# Fitting a helical minibinder to the strands and tail of a MoaD/ThiS protein

A binder that covers nonpolar side chains also risks cutting off nearby charges and backbone groups from water. That was the chemical problem at this site on a MoaD/ThiS family protein from a Desulfurococcaceae archaeon, where hydrophobic strand residues lay beside charged ones and a glycine-rich tail.

Target sequence: MPVLRVHVLSDRLAKLLQCNEASIKVESGSYSINELIELISSHIHNIKSVLEKMRDSIFVAINGQVRYNYDEKIDVVDDVKIVIFEVGAGG

Starting binder, a helical design of 76 residues: MSEEERERREQEEELLNMLRQILPLLVRLARRRARFESKEEVTDYIMERIEADFPMSERAYERAYKSVYEVVEEMQ

The two are predicted to dock like this:
């Protein structure tokens, strides 16, 4: 089964999410980013609320590519690296 | 080169790659929030935000600066 390997790169974001890494086993298939976030929420329970609150400063990269359209489908065949990071609004 | 140094360089490369993908958005956001009198001012503003969230080696900083400056030039 493919594994979603989730990495949270910001210390502040990791504290909010109470997690800096997660591994989620999923069936192979086609998923939107919103569906992947739903699957991740089984391990990072508040991820949806944090993303809603901070949408403009949080970015999600799938296998090294930043994705902006969360309705876009991604084919999951092998393990997928998901990086969640924040670029602050400044000081 | 040590295993730790290699891992750090790989992490810095991944970070730089992801940052390059969001730079046009960061430039647009910066220009909406403030007036800048030069490309250097816009670049410095963006670099300050990046550095606050992602400590970088001197080499990584210089590469990020170059990338930001290039995007600022392309977008006027």

All structures and binding effects here were model predictions, and experiments might show something different. Each candidate carried one substitution and was compared with the running best, which at first was the starting binder.

## Helix 1 against the target's strands

The modeled complex suggested that M18E greatly loosened binding to the target. Met18, in the binder's first helix, had rested against the target's Ala61, Val66, Val83 and Phe85. With glutamate there, the binder could not be placed reliably. A carboxylate gives up favorable hydration when buried, and these nonpolar neighbors probably offered nothing in return.

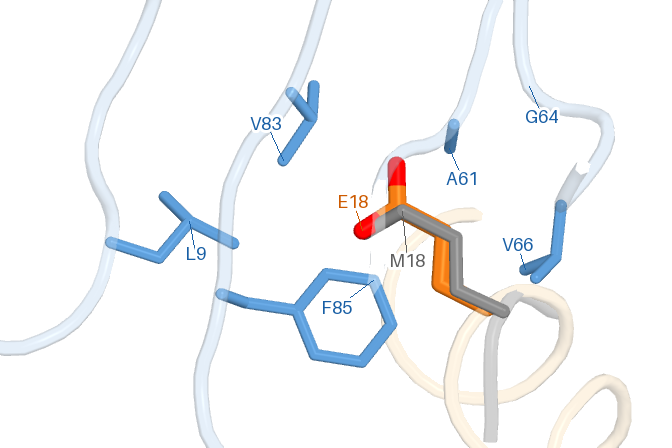
M18E laid onto the earlier design's pose near target Ala61, Val66, Val83 and Phe85, with the old side chain gray, the new one orange and the target's residues blue. Each close-up shows one of several predicted models, with close polar atoms joined by dashes; the discussion ignores those that don't recur across predictions.

With M18K, predicted binding suffered severely. Lysine has a long hydrocarbon stem that might have imitated methionine against the same patch, but it ends in a charge, and again no dependable binding arrangement emerged. Since both signs of charge fared badly, the likely trouble was burying a charge at all. The binder kept Met18.

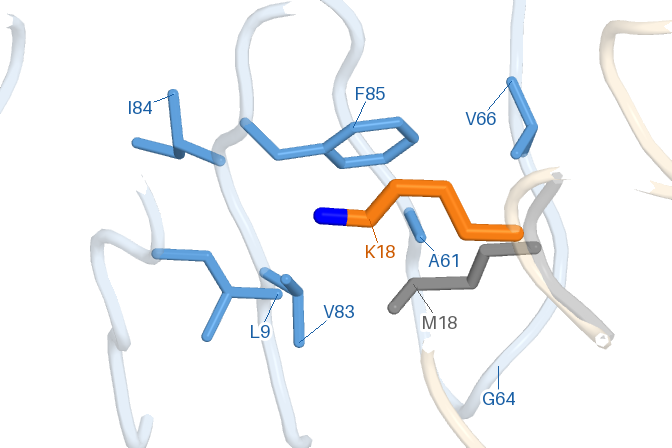
M18K laid onto the earlier design's pose, among target Ala61, Val66, Val83 and Phe85.

The next candidate carried Q21I, and its computed affinity fell far below that of the running best. The binder's Gln21, about a turn further along helix 1, had hydrogen-bonded to the backbone of target Gly64 and Val66 while lying against Gln65 and Val66. Isoleucine can pack but has no side-chain donor or acceptor, which may explain why the variant's placement became uncertain. Glutamine stayed.

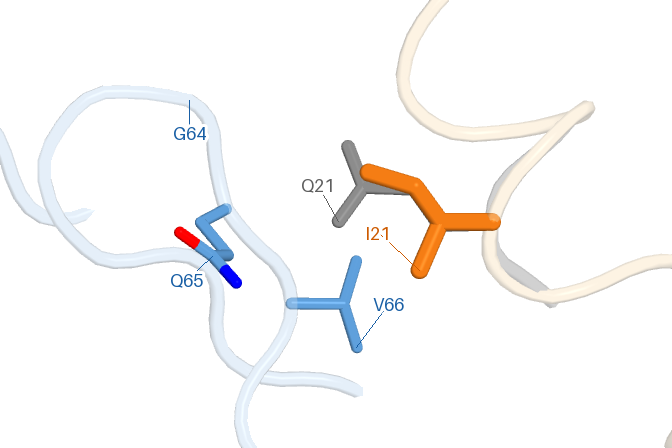
Q21I laid onto the earlier design's pose beside target Gly64, Gln65 and Val66.

Were the binder to take on E14T, the predicted result would be a loss of binding, though a smaller one than in the preceding cases. Glu14 in helix 1 had formed a salt bridge with the target's Lys81. Threonine is short and neutral, so it could not replace that pairing, and the variant had no well-defined pose. The missing charge was a plausible cause, and Glu14 was retained.

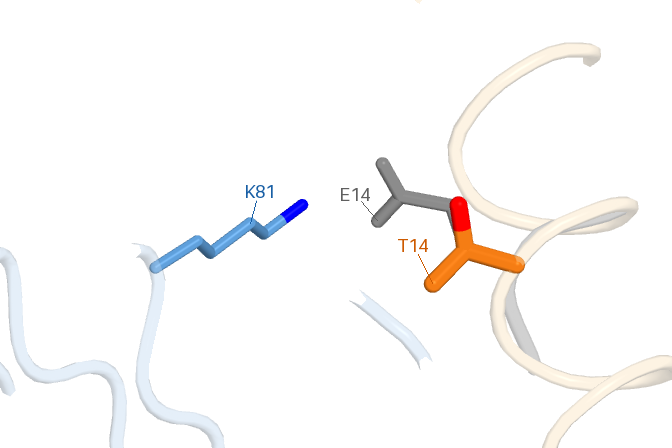
The E14T substitution with target Lys81.

## The far end of helix 1, helix 2 and the following loop

According to the modeled complex, L29R tightened binding. Leu29, further along the binder's first helix, had made no lasting contact with the target. Arginine lay against target Asp56 and hydrogen-bonded to its backbone. Although the two carry opposite charges, the modeled interaction was not a salt bridge; the gain seemed to come from a long donor side chain reaching an unused part of the surface. This candidate became the running best.

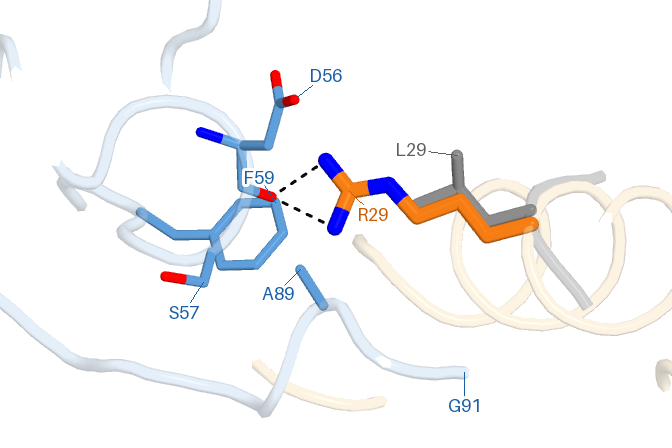
The L29R substitution near target Asp56, Ser57 and Phe59.

As for K39P, predicted binding was essentially unaffected. Neither lysine nor proline at this position in the binder's helix 2 engaged the target consistently. Proline often disrupts helices, but it is tolerated near their beginnings, which may have been the case here. The substitution was not kept.

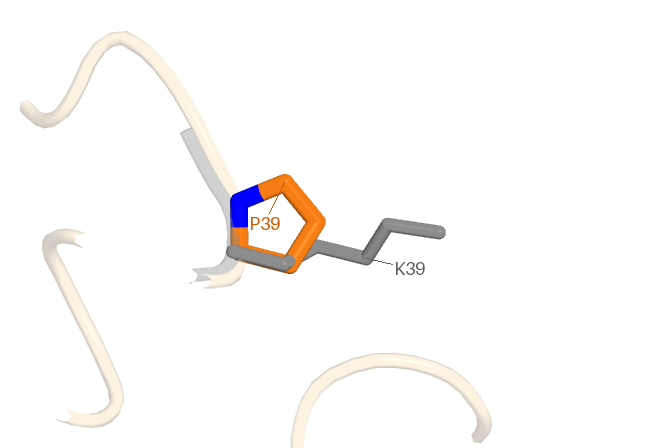
The K39P substitution, with no target residue close enough to be drawn.

Another candidate carried F54S, and its expected affinity was neither appreciably raised nor lowered. Phe54, in the binder's loop after helix 2, had leaned on target Leu9, Phe85 and Glu86, whereas serine held no regular contact. Losing an aromatic ring at so little cost suggested that its packing had contributed little overall. Phenylalanine remained in the running best.

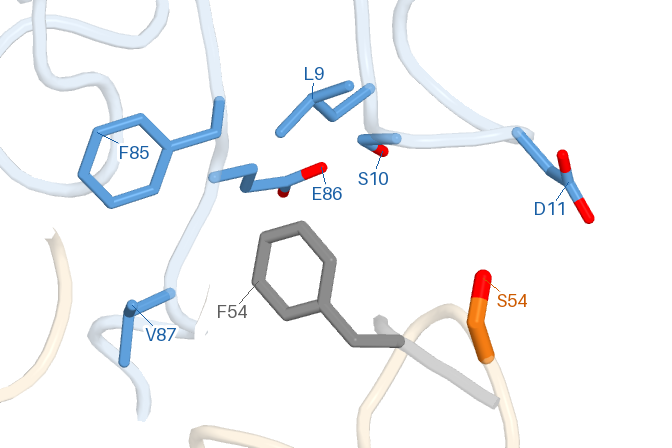
The F54S substitution near target Leu9, Phe85, Glu86 and Val87.

Giving the binder D53N led to a predicted improvement in binding. Asp53 in helix 2 had pressed against target Glu86, bringing two negative charges close together, and had hydrogen-bonded to the backbone of Gly88. Asparagine, nearly the same shape but neutral, kept the Glu86 contact and lost the hydrogen bond. Relief of repulsion may have outweighed that loss in this particular sequence. Asn53 joined Arg29 in the running best.

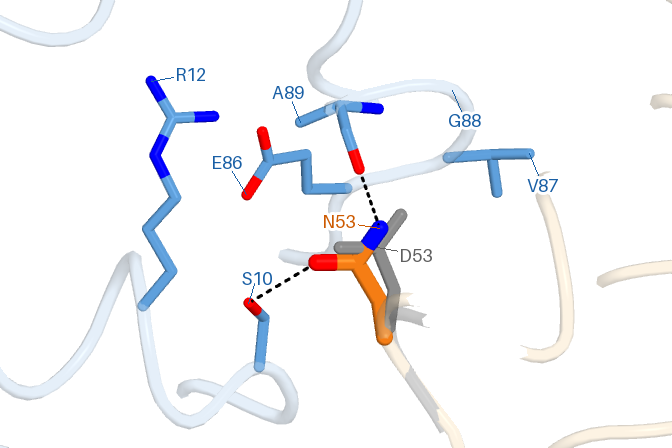
The D53N substitution near target Arg12, Glu86 and Gly88.

## The hydrophobic patch and its border at target Glu86

The model indicated that I22R loosened binding drastically. Ile22, on the same face of the binder's helix 1 as Met18, had nestled against target Phe59, Val66, Phe85 and Val87. The arginine variant could not be positioned with any certainty. Its bulky, charged guanidinium group presumably found neither room nor a partner among those nonpolar side chains, and isoleucine was retained.

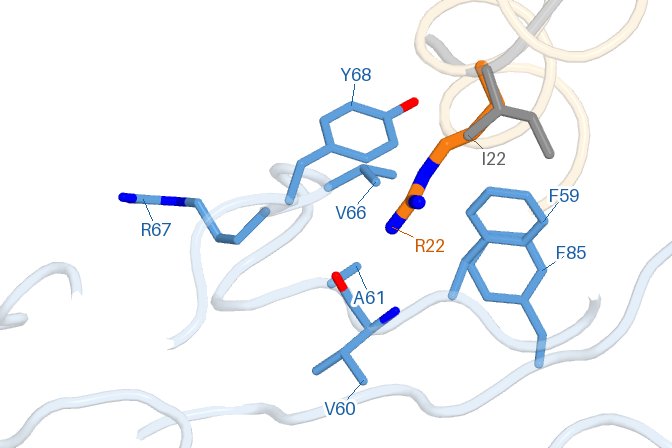
I22R laid onto the earlier design's pose, near target Phe59, Val66 and Phe85.

In the case of F54N, predicted binding improved. The binder's loop gave up the phenylalanine's packing on target Leu9, Phe85, Glu86 and Val87, and asparagine instead hydrogen-bonded to the backbone of Glu86. The binder's Arg49 also gained a backbone-to-backbone hydrogen bond with target Gly88. Serine had brought no benefit in the earlier sequence, so removing the ring was probably not enough; the amide's reach to the backbone seemed to matter. Asn54 was carried forward with Arg29 and Asn53.

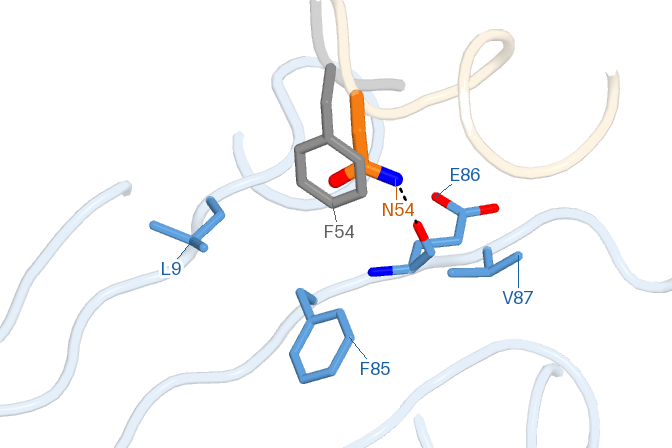
The F54N substitution beside target Leu9, Phe85, Glu86 and Val87.

## The interface rim and the binder's outer surface

With R33F, the computed affinity stayed about level with the running best. Arg33, late in the binder's helix 1, had donated a hydrogen bond to the backbone of Ala89 in the target's tail. Phenylalanine lost that bond and formed no persistent contact of its own. A hydrogen bond at an exposed edge competes with water, so this one may have been worth little. Arginine stayed.

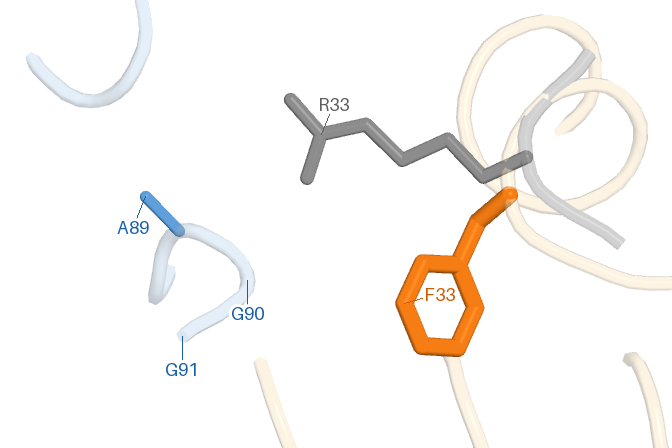
The R33F substitution near target Ala89, Gly90 and Gly91.

Were the binder to take on M1L, no real change in binding would be expected. Neither side chain at the binder's amino terminus had a sustained contact with the target, so this exchange of similar nonpolar residues left nothing at the interface to gain or lose. It was not adopted.

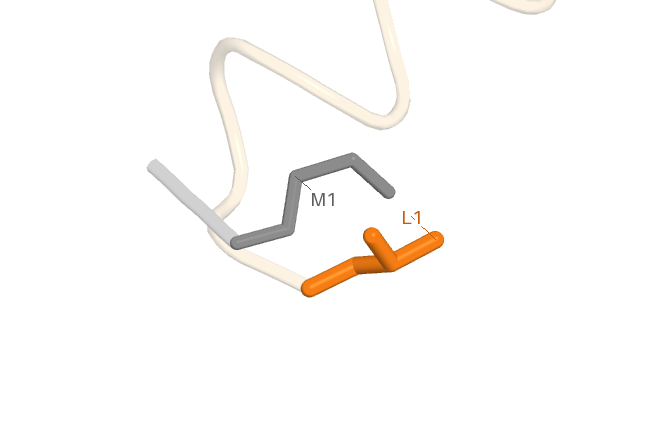
The M1L substitution, with no target residue near enough to be shown.

The modeled complex suggested that N17G left binding much as it was. Asn17 in the binder's helix 1 had hydrogen-bonded to the backbone of target Gly64, and glycine, lacking a side chain, let that contact go. Gln21 had also bonded to Gly64 in the running best, which may have made the asparagine dispensable. Asn17 nevertheless remained.

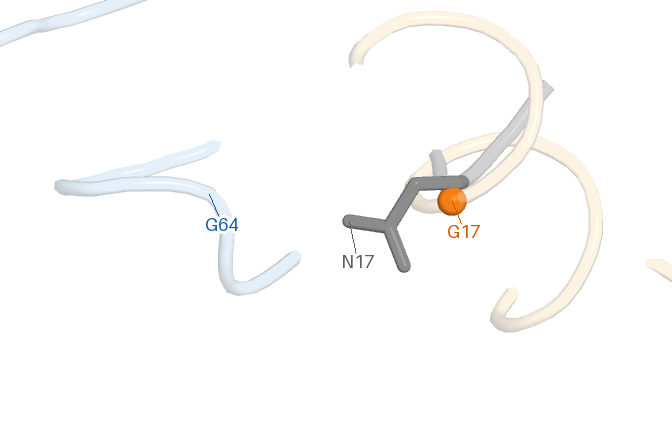
The N17G substitution beside target Gly64.

On the reversion N53D, predicted binding was largely unaffected. Aspartate lay against target Glu86, as asparagine had, and restored the close approach of like charges. This tempered the lesson of D53N, because the advantage of the neutral residue did not reappear. The binder now had Asn54 next door, which may have reduced the importance of position 53, but the contacts did not settle the matter. Asn53 was kept.

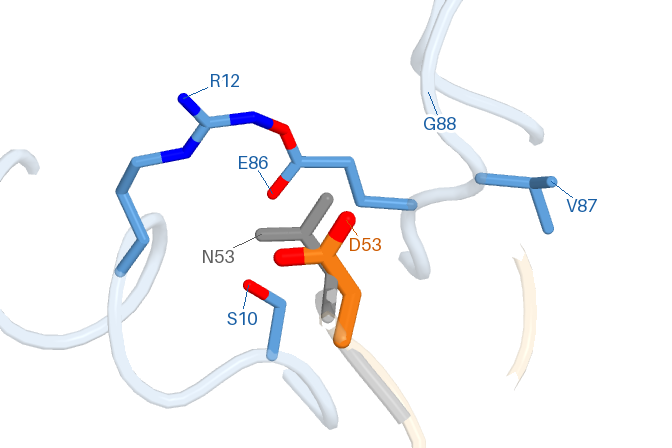
The N53D substitution near target Arg12, Glu86 and Gly88.

A further candidate carried E62R, which neither raised nor lowered the modeled affinity to any clear degree. Position 62 lay in the binder's helix 3, and neither residue there held on to the target. The reversal of charge was apparently too remote to matter, and Glu62 stayed.

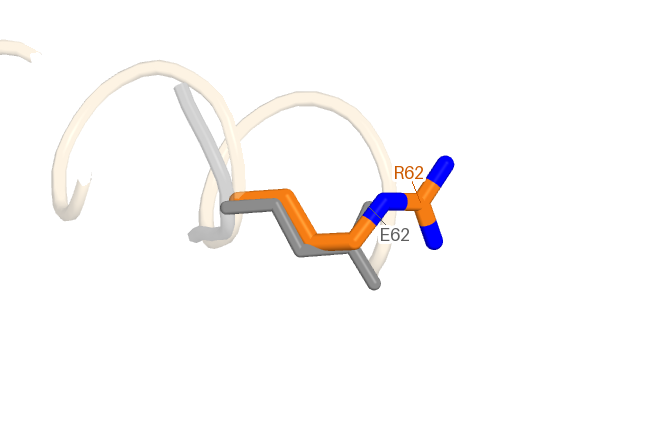
The E62R substitution, with no target residue within drawing range.

Introducing Y45T produced no appreciable change in predicted binding. Tyr45 in the binder's helix 2 lay near the target's terminal glycines without engaging them steadily, and the smaller threonine did not engage them either. The ring thus seemed to add little to the interface, though it remained in the running best.

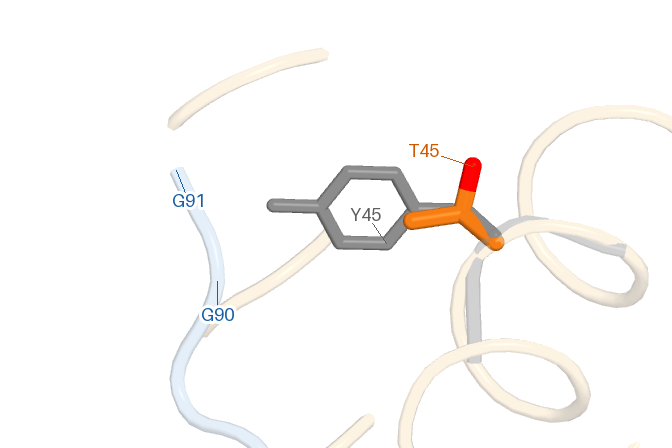
The Y45T substitution near target Gly90 and Gly91.

## Along the binding face of helix 1

When I22R was tried again, now alongside Asn54, the model pointed to much looser binding. In this running best, the binder's Ile22 had sat against target Phe59, Val66 and Phe85, and with arginine the placement was once more unreliable. The new hydrogen bonds elsewhere evidently could not offset a charge in the nonpolar patch. Ile22 stayed.

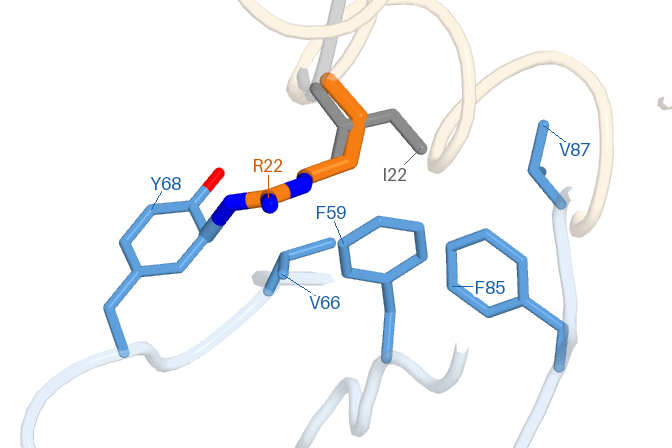
The I22R substitution among target Phe59, Val66, Tyr68, Phe85 and Val87.

With L15I, predicted binding suffered. Leu15 in the binder's helix 1 had only grazed target Leu9, whereas isoleucine packed against it, so the contacts did not explain the decline. Isoleucine branches closer to the backbone and favors helices less than leucine does, which might have disturbed the binder itself. Leucine was retained.

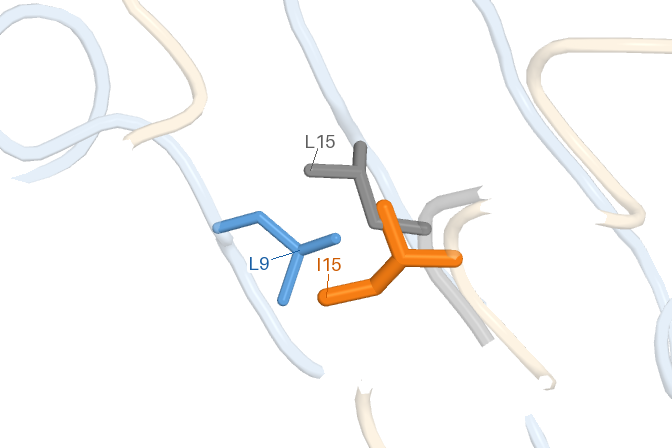
The L15I substitution beside target Leu9.

For the candidate carrying R33V, the expected affinity was about the same as that of the running best. The binder's hydrogen bond from Arg33 to the backbone of target Ala89 disappeared, and valine merely brushed Gly90. Both a large and a small nonpolar replacement had now been tolerated, supporting the inference that this bond was optional. The substitution was not kept.

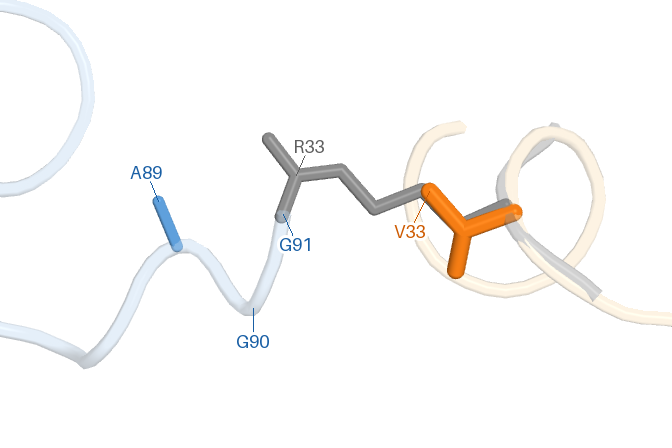
The R33V substitution near target Ala89, Gly90 and Gly91.

## What the target wants from a binder

The best design overall combined L29R, D53N and F54N. It was predicted to bind far better than the starting binder, and its interface was modeled with confidence.

Final sequence: MSEEERERREQEEELLNMLRQILPLLVRRARRRARFESKEEVTDYIMERIEANNPMSERAYERAYKSVYEVVEEMQ

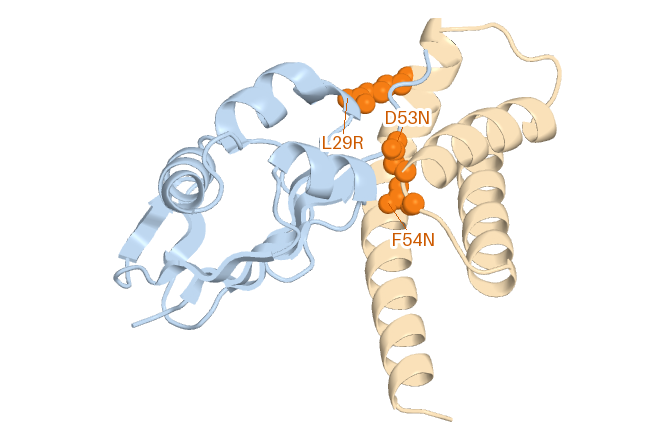
The whole final complex, with the target pale blue, the binder pale orange and the side chains that differ from the start as orange spheres.

The predictions favored a nonpolar center on the binder's helix 1, with Met18 and Ile22 covering target Phe59, Ala61, Val66, Val83 and Phe85. The binder's Leu25 and Leu26 extended that surface to target Tyr68 and Val87, although neither was varied.

Around this center, the predictions favored polar side chains with specific partners: Glu14 for target Lys81, Gln21 for the backbone of Gly64 and Val66, Arg29 for Asp56, and Asn54 for the backbone of Glu86. A neutral Asn53 beside target Glu86 was a less certain preference, since its advantage depended on the surrounding sequence. The hydrogen bonds from binder positions 17 and 33 appeared dispensable, and the substitutions at positions 1, 39, 45 and 62 made little difference.

Above all, the predictions argued against a charge at binder position 18 or 22 and against trading the amide of Gln21 for a nonpolar group. They also disfavored giving up the Glu14 salt bridge or placing isoleucine at position 15, even though it packed more closely on the target.